The target was an ABM domain-containing protein from Lacticaseibacillus saniviri.

Target sequence: MFLMATIQTVFGSRAFLTQLQTKQAAPTLLLKPESHGLDYMLLDSTGRGQFTLPFKYNVLATRGELQKKNYVHMMYFNLAADQEAIFVAQMKTFFDAYEQFPHITGLTLMRLDAKQIQFVLMSSWVSGSDFFALKSTPAFAPLNKFMNRAADQLGFHENGYRVIDPDDDQN

Starting minibinder: REEVMRGLAEIAARFDPAEAIRRLSPEAIELIRSMTIDTLFRKARVLLEKIEEGSGGDLSGPETALNAAKAAYIYHVLREKLAQ

Structure prediction before any mutation:
């Protein structure tokens, strides 16, 4: 029985997040950003992690299961109150097409635990190229109207990541 | 960014910086210092909302005091990083 599952994310340097990961009894994944100058992310999909400065999210929908060495794409939708209902309706339609997305391993919609209306669509893939191919499809097109960027990440923003093993010298 | 900085400055003015450091664990201090400017602003926005909700302006409650300490230290770190 659960009314709402929780996911937590913690941002920081690779070195510090690696140390933090070793302290957690709950399993976590370390995500390396694809873009220079971004923080690494420690991802707790169990909600049981003990962190001092997490972003906490309530899971609204999920399909599949994110795996090690996946490409992970995080899309942040910061919305006005009058956009929320139509956005959620569009997300239900998007999730209904999940079985048609080539090589996707997981898809999760979650809402930031804050007054700010922020939804995060987290998708995971064997290869990032399949995510970028999806962005060009009709199934993705209805989401484009919510992807309006604004200064200081107050609108839509997105970041790509790769799940890494901190002990692997290749990372 | 200006609105977030203004909100943080208000907290820092009402909350002794030395007290902020004393309330924070070494882990929280190190984590805040390890974050990029963008992450700090994102975290600050959430903290300011929680402080406003929890207090109605009163910073003496234990949860609100801890959030205010985090916000005050983030302000310090942002000032330092933005001056570079």
């Amino acid at each position: 029985m659960f009314l709402m599952a929780t996911i937590q994310t913690v941002f920081g340097s690779r070195a510090f997040l690696t140390q933090l990961q070793t302290k957690q009894a709950a399993p976590t994944l370390l995500l390396k950003p694809e873009s220079h100058g971004l923080d690494y992310m420690l991802l707790d999909s169990t909600g049981r992690g003990q962190f001092t400065l997490p972003f906490k999210y309530n899971v609204l929908a999920t399909r599949g299961e994110l795996q090690k060495k996946n490409y992970v794409h995080m899309m942040y939708f910061n919305l006005a109150a009058d956009q929320e209902a139509i956005f959620v309706a569009q997300m239900k339609t998007f999730f209904d097409a999940y079985e048609q997305f080539p090589h996707i391993t997981g898809l999760t919609l979650m809402r930031l635990d804050a007054k700010q209306i922020q939804f995060v669509l987290m998708s995971s893939w064997v290869s990032g190229s399949d995510f970028f191919a999806l962005k060009s499809t009709p199934a993705f097109a209805p989401l484009n109207k919510f992807m309006n960027r604004a200064a200081d990440q107050l609108g839509f923003h997105e970041n790509g990541y790769r799940v890494i093993d901190p002990d692997d010298d290749q990372n | 960014r200006e609105e977030v900085m203004r909100g943080l400055a208000e907290i820092a003015a009402r909350f002794d910086p030395a007290e902020a450091i004393r309330r924070l664990s070494p882990e929280a201090i190190e984590l805040i210092r390890s974050m990029t400017i963008d992450t700090l602003f994102r975290k600050a926005r959430v903290l300011l909302e929680k402080i406003e909700e929890g207090s109605g302006g009163d910073l003496s409650g234990p949860e609100t005091a801890l959030n205010a300490a985090k916000a005050a230290y983030i302000y310090h770190v942002l000032r330092e990083k933005l001056a570079q």

All structures and outcomes here were computed, not measured experimentally.

Carrying Glu27Ile/Ala28Val/Arg45Leu, the first round's complex was predicted to be far less stable than that of the template, the best design so far. On binder helix 3, Ile27 and Val28 settled against target Phe16 and Thr52, respectively. On helix 4, however, Leu45 lost the arginine's contact with target Leu154, and binder Arg1 let go of target Asp152. No single substitution could be blamed.

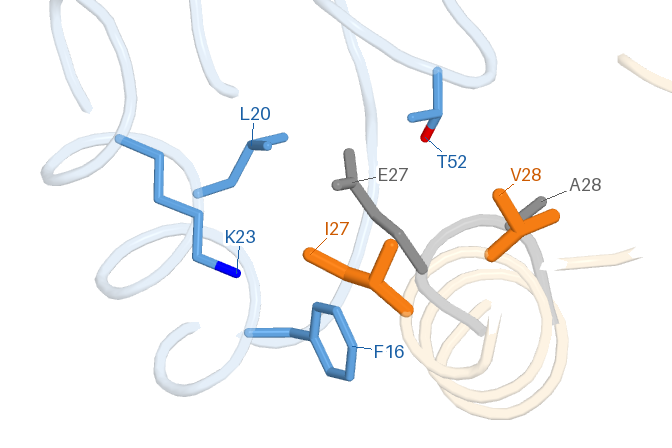
Glu27Ile/Ala28Val near target Phe16 and Thr52, with old side chains gray, new ones orange and target residues blue. Only one of the repeated predictions is pictured each time, with dashes for its possible hydrogen bonds; the text follows the consensus of the predictions, so the two can differ.

Upon Glu49Arg, the complex was expected to form far less readily. The glutamate, on helix 4, had rested against target Lys115 and hydrogen-bonded to the backbone there and at Gln116, whereas arginine only grazed Gln116. A carboxylate can accept hydrogen bonds from backbone amides and arginine's side chain cannot, which probably explained the loss.

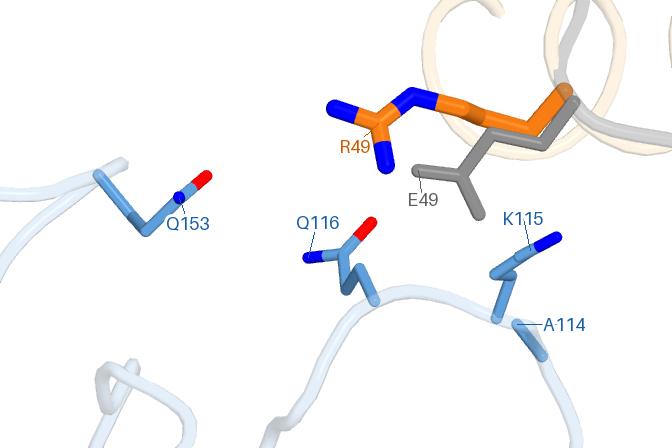
Glu49Arg beside target Ala114, Lys115 and Gln116.

In a word, the prediction for Thr39Ile/Arg45Asn/Glu53Arg was worse, and by a wide margin. Lacking a hydroxyl, binder Ile39 touched target Phe11 and Asp39 but lost the hydrogen bond to the latter. Binder Asn45 gained one to target Gln116, while Arg53 drew away from target Lys115. Binder Arg1 also lost its bonds to target Asp152, so the polar losses may have outweighed the gain.

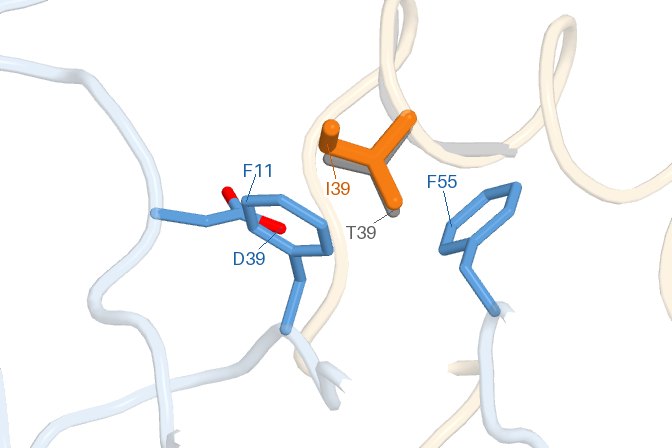
Thr39Ile with target Phe11, Asp39 and Phe55.

With Val46Tyr on helix 4, the modelled complex appeared less stable than the template's. Tyrosine kept valine's contacts with target Phe55 and Ala114 and also reached Leu112. New hydrogen bonds to the target backbone formed nearby, although binder Arg1 lost its salt bridge. The contacts did not clearly explain the decline.

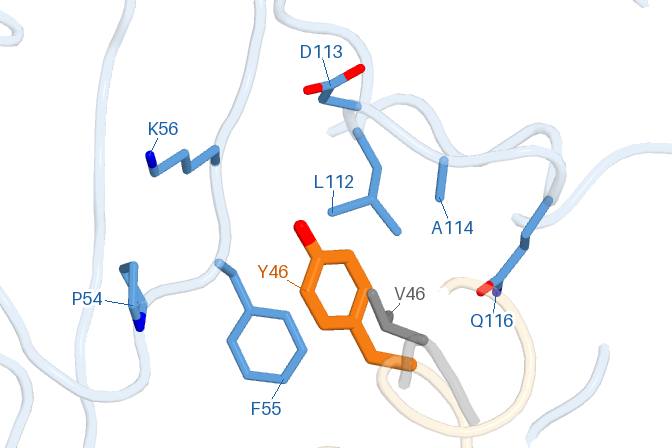
Val46Tyr among target Phe55, Leu112 and Ala114.

Upon Lys43Gln/Val46Leu/Lys50Gln, all on helix 4, the complex was predicted to form more readily, and this design became the template. Gln43 still lay against target Leu53 and Phe55, but hydrogen-bonded to the backbone of Leu53 instead of Pro54. Leu46 stayed on target Phe55, Gln50 made no lasting contact, and binder Leu47 newly met target Leu53. The helix may have fitted this hydrophobic patch better, though the credit belonged to the three substitutions as a group.

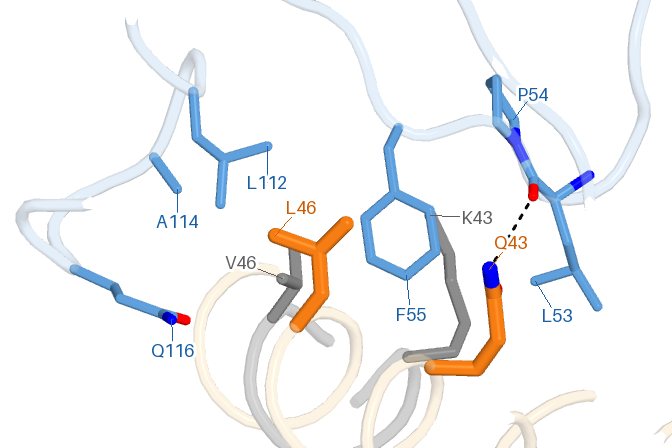
Lys43Gln/Val46Leu beside target Leu53, Pro54 and Phe55.

The computed verdict on Met35Phe/Thr36Asn/Arg42Tyr was much worse. In the loop between helices 3 and 4, Phe35 added contacts with target Phe11 and Gly12, while Asn36 traded threonine's side-chain hydrogen bond to target Asp39 for one to the Gly37 backbone. Binder Tyr42 bonded to target Gln118. Meanwhile binder Leu31 left target Val10, and binder Ser34 lost its bond to target Ser13, suggesting that the larger residues had displaced helix 3.

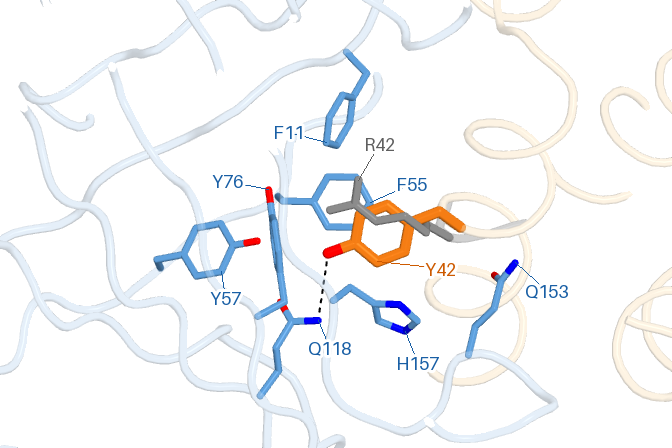
Arg42Tyr with target Phe11, Phe55 and Gln118.

Carrying Leu46Phe, the complex appeared less stable than the template's in the prediction. The ring added target Leu112 and Ala114 to leucine's contact with Phe55, but binder Arg42 came off Phe55 and binder Glu49 off Ala114. Together with the earlier tyrosine, this suggested that an aromatic ring was too bulky here.

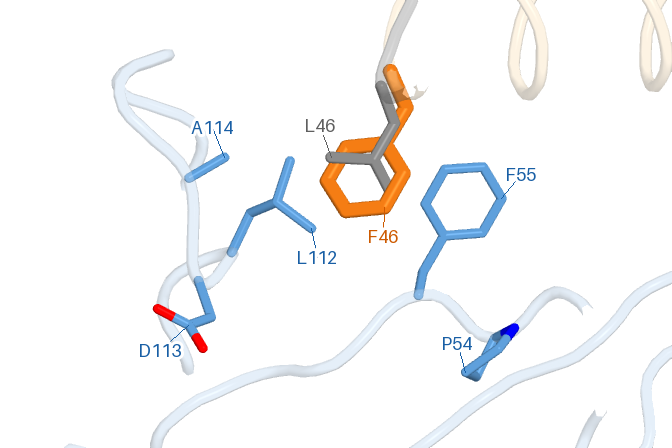
Leu46Phe near target Phe55, Leu112 and Ala114.

Upon Arg1Asn/Arg42Ile/Leu46Glu, the complex was expected to form less readily. Binder Asn1 no longer held target Asp152, and Ile42 kept target Phe55 but lost Phe11. Glu46 set a charge against the Phe55 ring, probably a poor replacement for leucine, and binder Glu49 lost its grip on target Ala114 and Lys115.

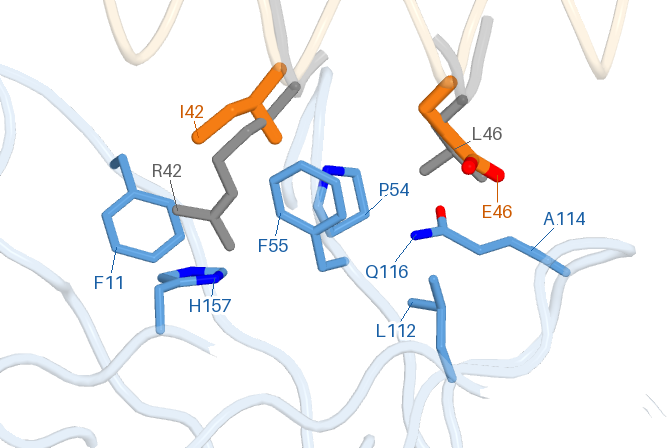
Arg42Ile/Leu46Glu beside target Phe11, Phe55 and Ala114.

Summed up briefly, Met35Glu/Thr36Val/Arg42Lys was predicted to be far worse. The binder could not be placed reliably, so its new contacts were unknown. In the template, Met35 had leaned on target Leu53, Thr36 had hydrogen-bonded to target Asp39, and Arg42 had lain against target Phe11 and Phe55. Adding a charge and removing a hydroxyl plausibly spoiled the loop's fit.

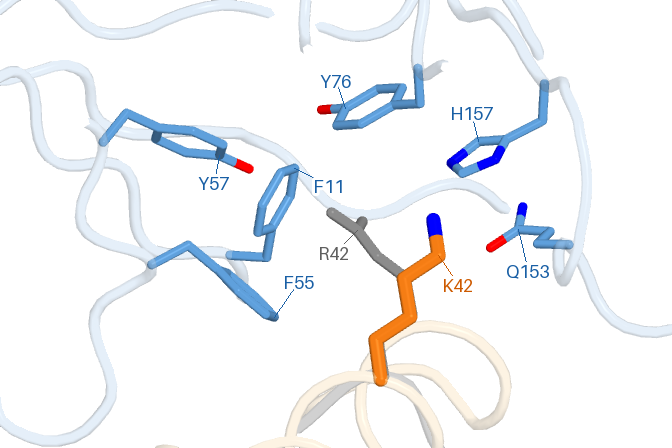
Arg42Lys, laid onto the template's pose, near target Phe11 and Phe55.

With Arg1Ile, the modelled complex appeared about as stable as the template's, and the substitution was not kept. The binder's N-terminal arginine had made a salt bridge and a backbone hydrogen bond with target Asp152, whereas isoleucine found no steady partner. Those bonds therefore seemed dispensable, and their loss was an unlikely explanation for earlier setbacks.

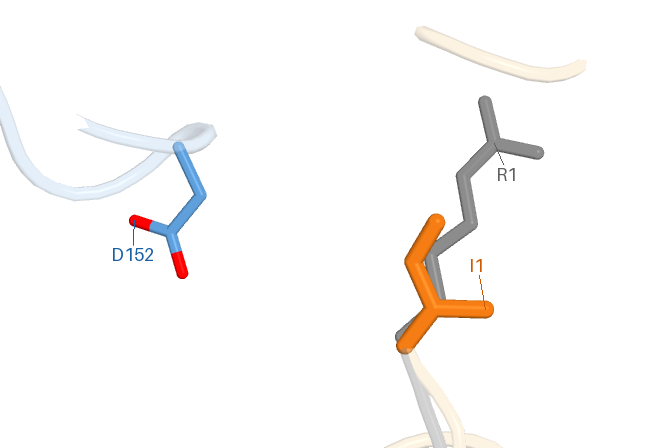
Arg1Ile with target Asp152.

Upon Gln43Arg/Leu47Glu/Glu49His, the complex was predicted to form far less readily. Binder Arg43 bonded to the backbone of both target Leu53 and Pro54, but Glu47 gave up leucine's hydrophobic contact with Leu53. His49 merely rested on target Gln116, without glutamate's hydrogen bonds, echoing the loss seen with Glu49Arg.

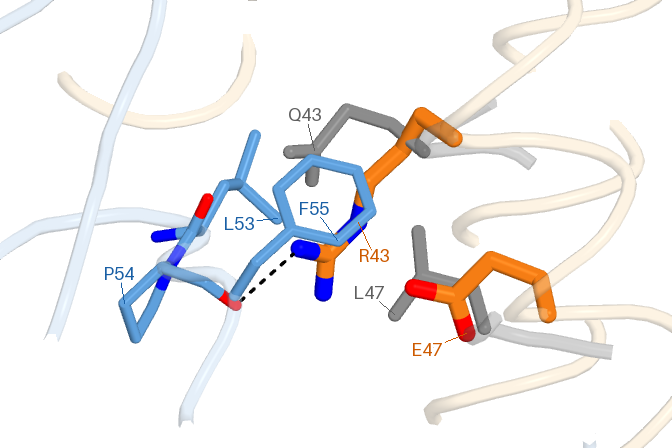
Gln43Arg/Leu47Glu near target Leu53, Pro54 and Phe55.

In a word, the prediction for Leu31His was better, and this design became the template. On helix 3, leucine had touched target Val10, Phe16 and Leu53. Histidine gave up Val10, kept the other two and hydrogen-bonded to the backbone of target Phe11. Its ring probably suited the site by combining packing with a polar bond to the strand. Binder Arg1 lost its bonds to target Asp152, again suggesting that they mattered little.

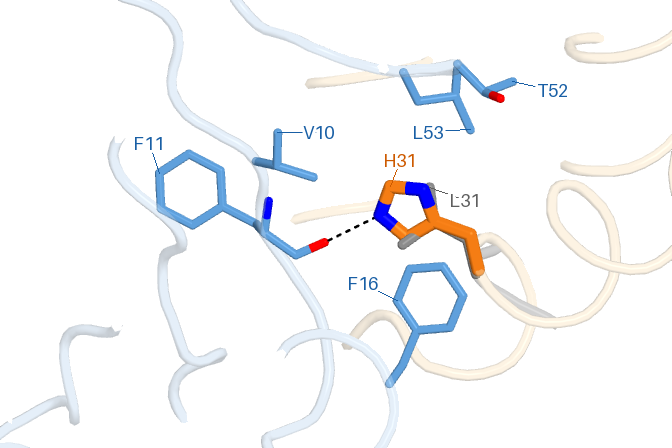
Leu31His among target Val10, Phe11, Phe16 and Leu53.

Carrying Arg45Glu/Glu49Asp/Ala65Glu, the complex was computed to be about as stable as before, and the template stayed. Binder position 45 only skimmed the target, and position 65, on helix 5, had no steady contact with either side chain. The shorter Asp49 lost target Ala114 and Gln116 but kept the backbone bond to Lys115, perhaps the carboxylate's most useful interaction.

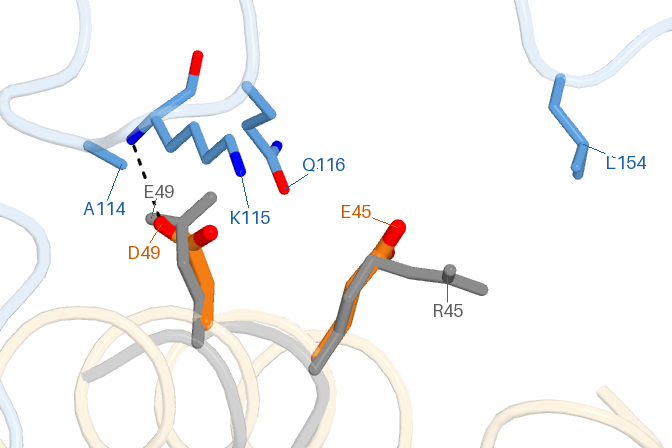
Arg45Glu/Glu49Asp beside target Lys115, Gln116 and Leu154.

Upon His31Phe/Met35Ile/Arg42Ala, the complex was expected to form far less readily. Binder Phe31 touched target Val10, Phe16, Thr52 and Leu53 but could not make histidine's hydrogen bond. Ile35 loosened from target Leu53, while Ala42 sat against target Phe55. Binder Glu27 also lost a salt bridge to target Lys23, and binder Ser34 its bond to target Ser13. Extra hydrophobic contact apparently did not repay these losses.

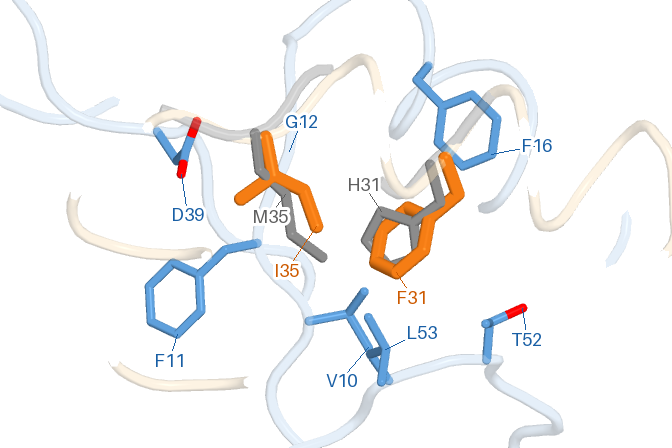
His31Phe/Met35Ile with target Val10, Phe11, Phe16 and Leu53.

The one-word prediction for Ile32Leu/Glu49Tyr/Glu53Phe was worse. Binder Leu32 met target Leu53 just as isoleucine had. Tyr49 lay on target Gln116 without the backbone hydrogen bonds, and binder Phe53 lost glutamate's contact with target Lys115. Removing both acids beside this target loop was the likelier cause.

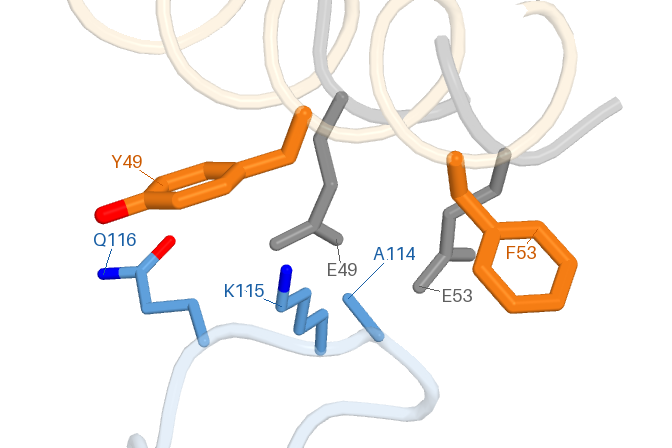
Glu49Tyr/Glu53Phe near target Ala114, Lys115 and Gln116.

The best design overall carried Leu31His/Lys43Gln/Val46Leu/Lys50Gln and was predicted to bind far better than the starting minibinder.

Final sequence: REEVMRGLAEIAARFDPAEAIRRLSPEAIEHIRSMTIDTLFRQARLLLEQIEEGSGGDLSGPETALNAAKAAYIYHVLREKLAQ

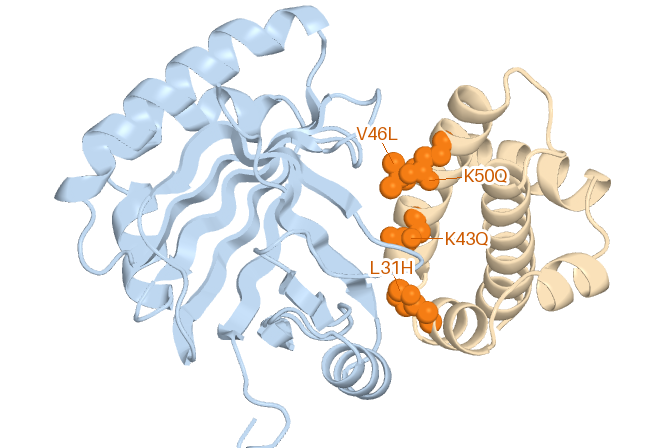
The whole final complex, with the target pale blue, the binder pale orange and the substituted side chains as orange spheres.

The predictions favored a binder that covered target Phe16, Leu53 and Phe55 with moderately sized side chains and hydrogen-bonded to the nearby backbone. Binder His31 and Gln43 did both, although only histidine's benefit was isolated. Binder Ile32, Met35 and Leu46 supplied nonpolar packing, while Glu27, Ser34 and Lys70 added polar links to target Lys23, Ser13 and Thr52, respectively. The favored designs also kept small hydroxyl side chains at binder positions 36 and 39 facing target Asp39, and a carboxylate at position 49 for the backbone around target Lys115, with binder Glu53 alongside. Binder position 1 seemed to matter little.

The clearest things to avoid were aromatic rings at binder position 46 and loss of the acid at 49. Combined substitutions argued more tentatively against charges at binder positions 35, 46 and 47, and against trading hydrogen bonds for hydrophobic bulk at 31, 36 and 39.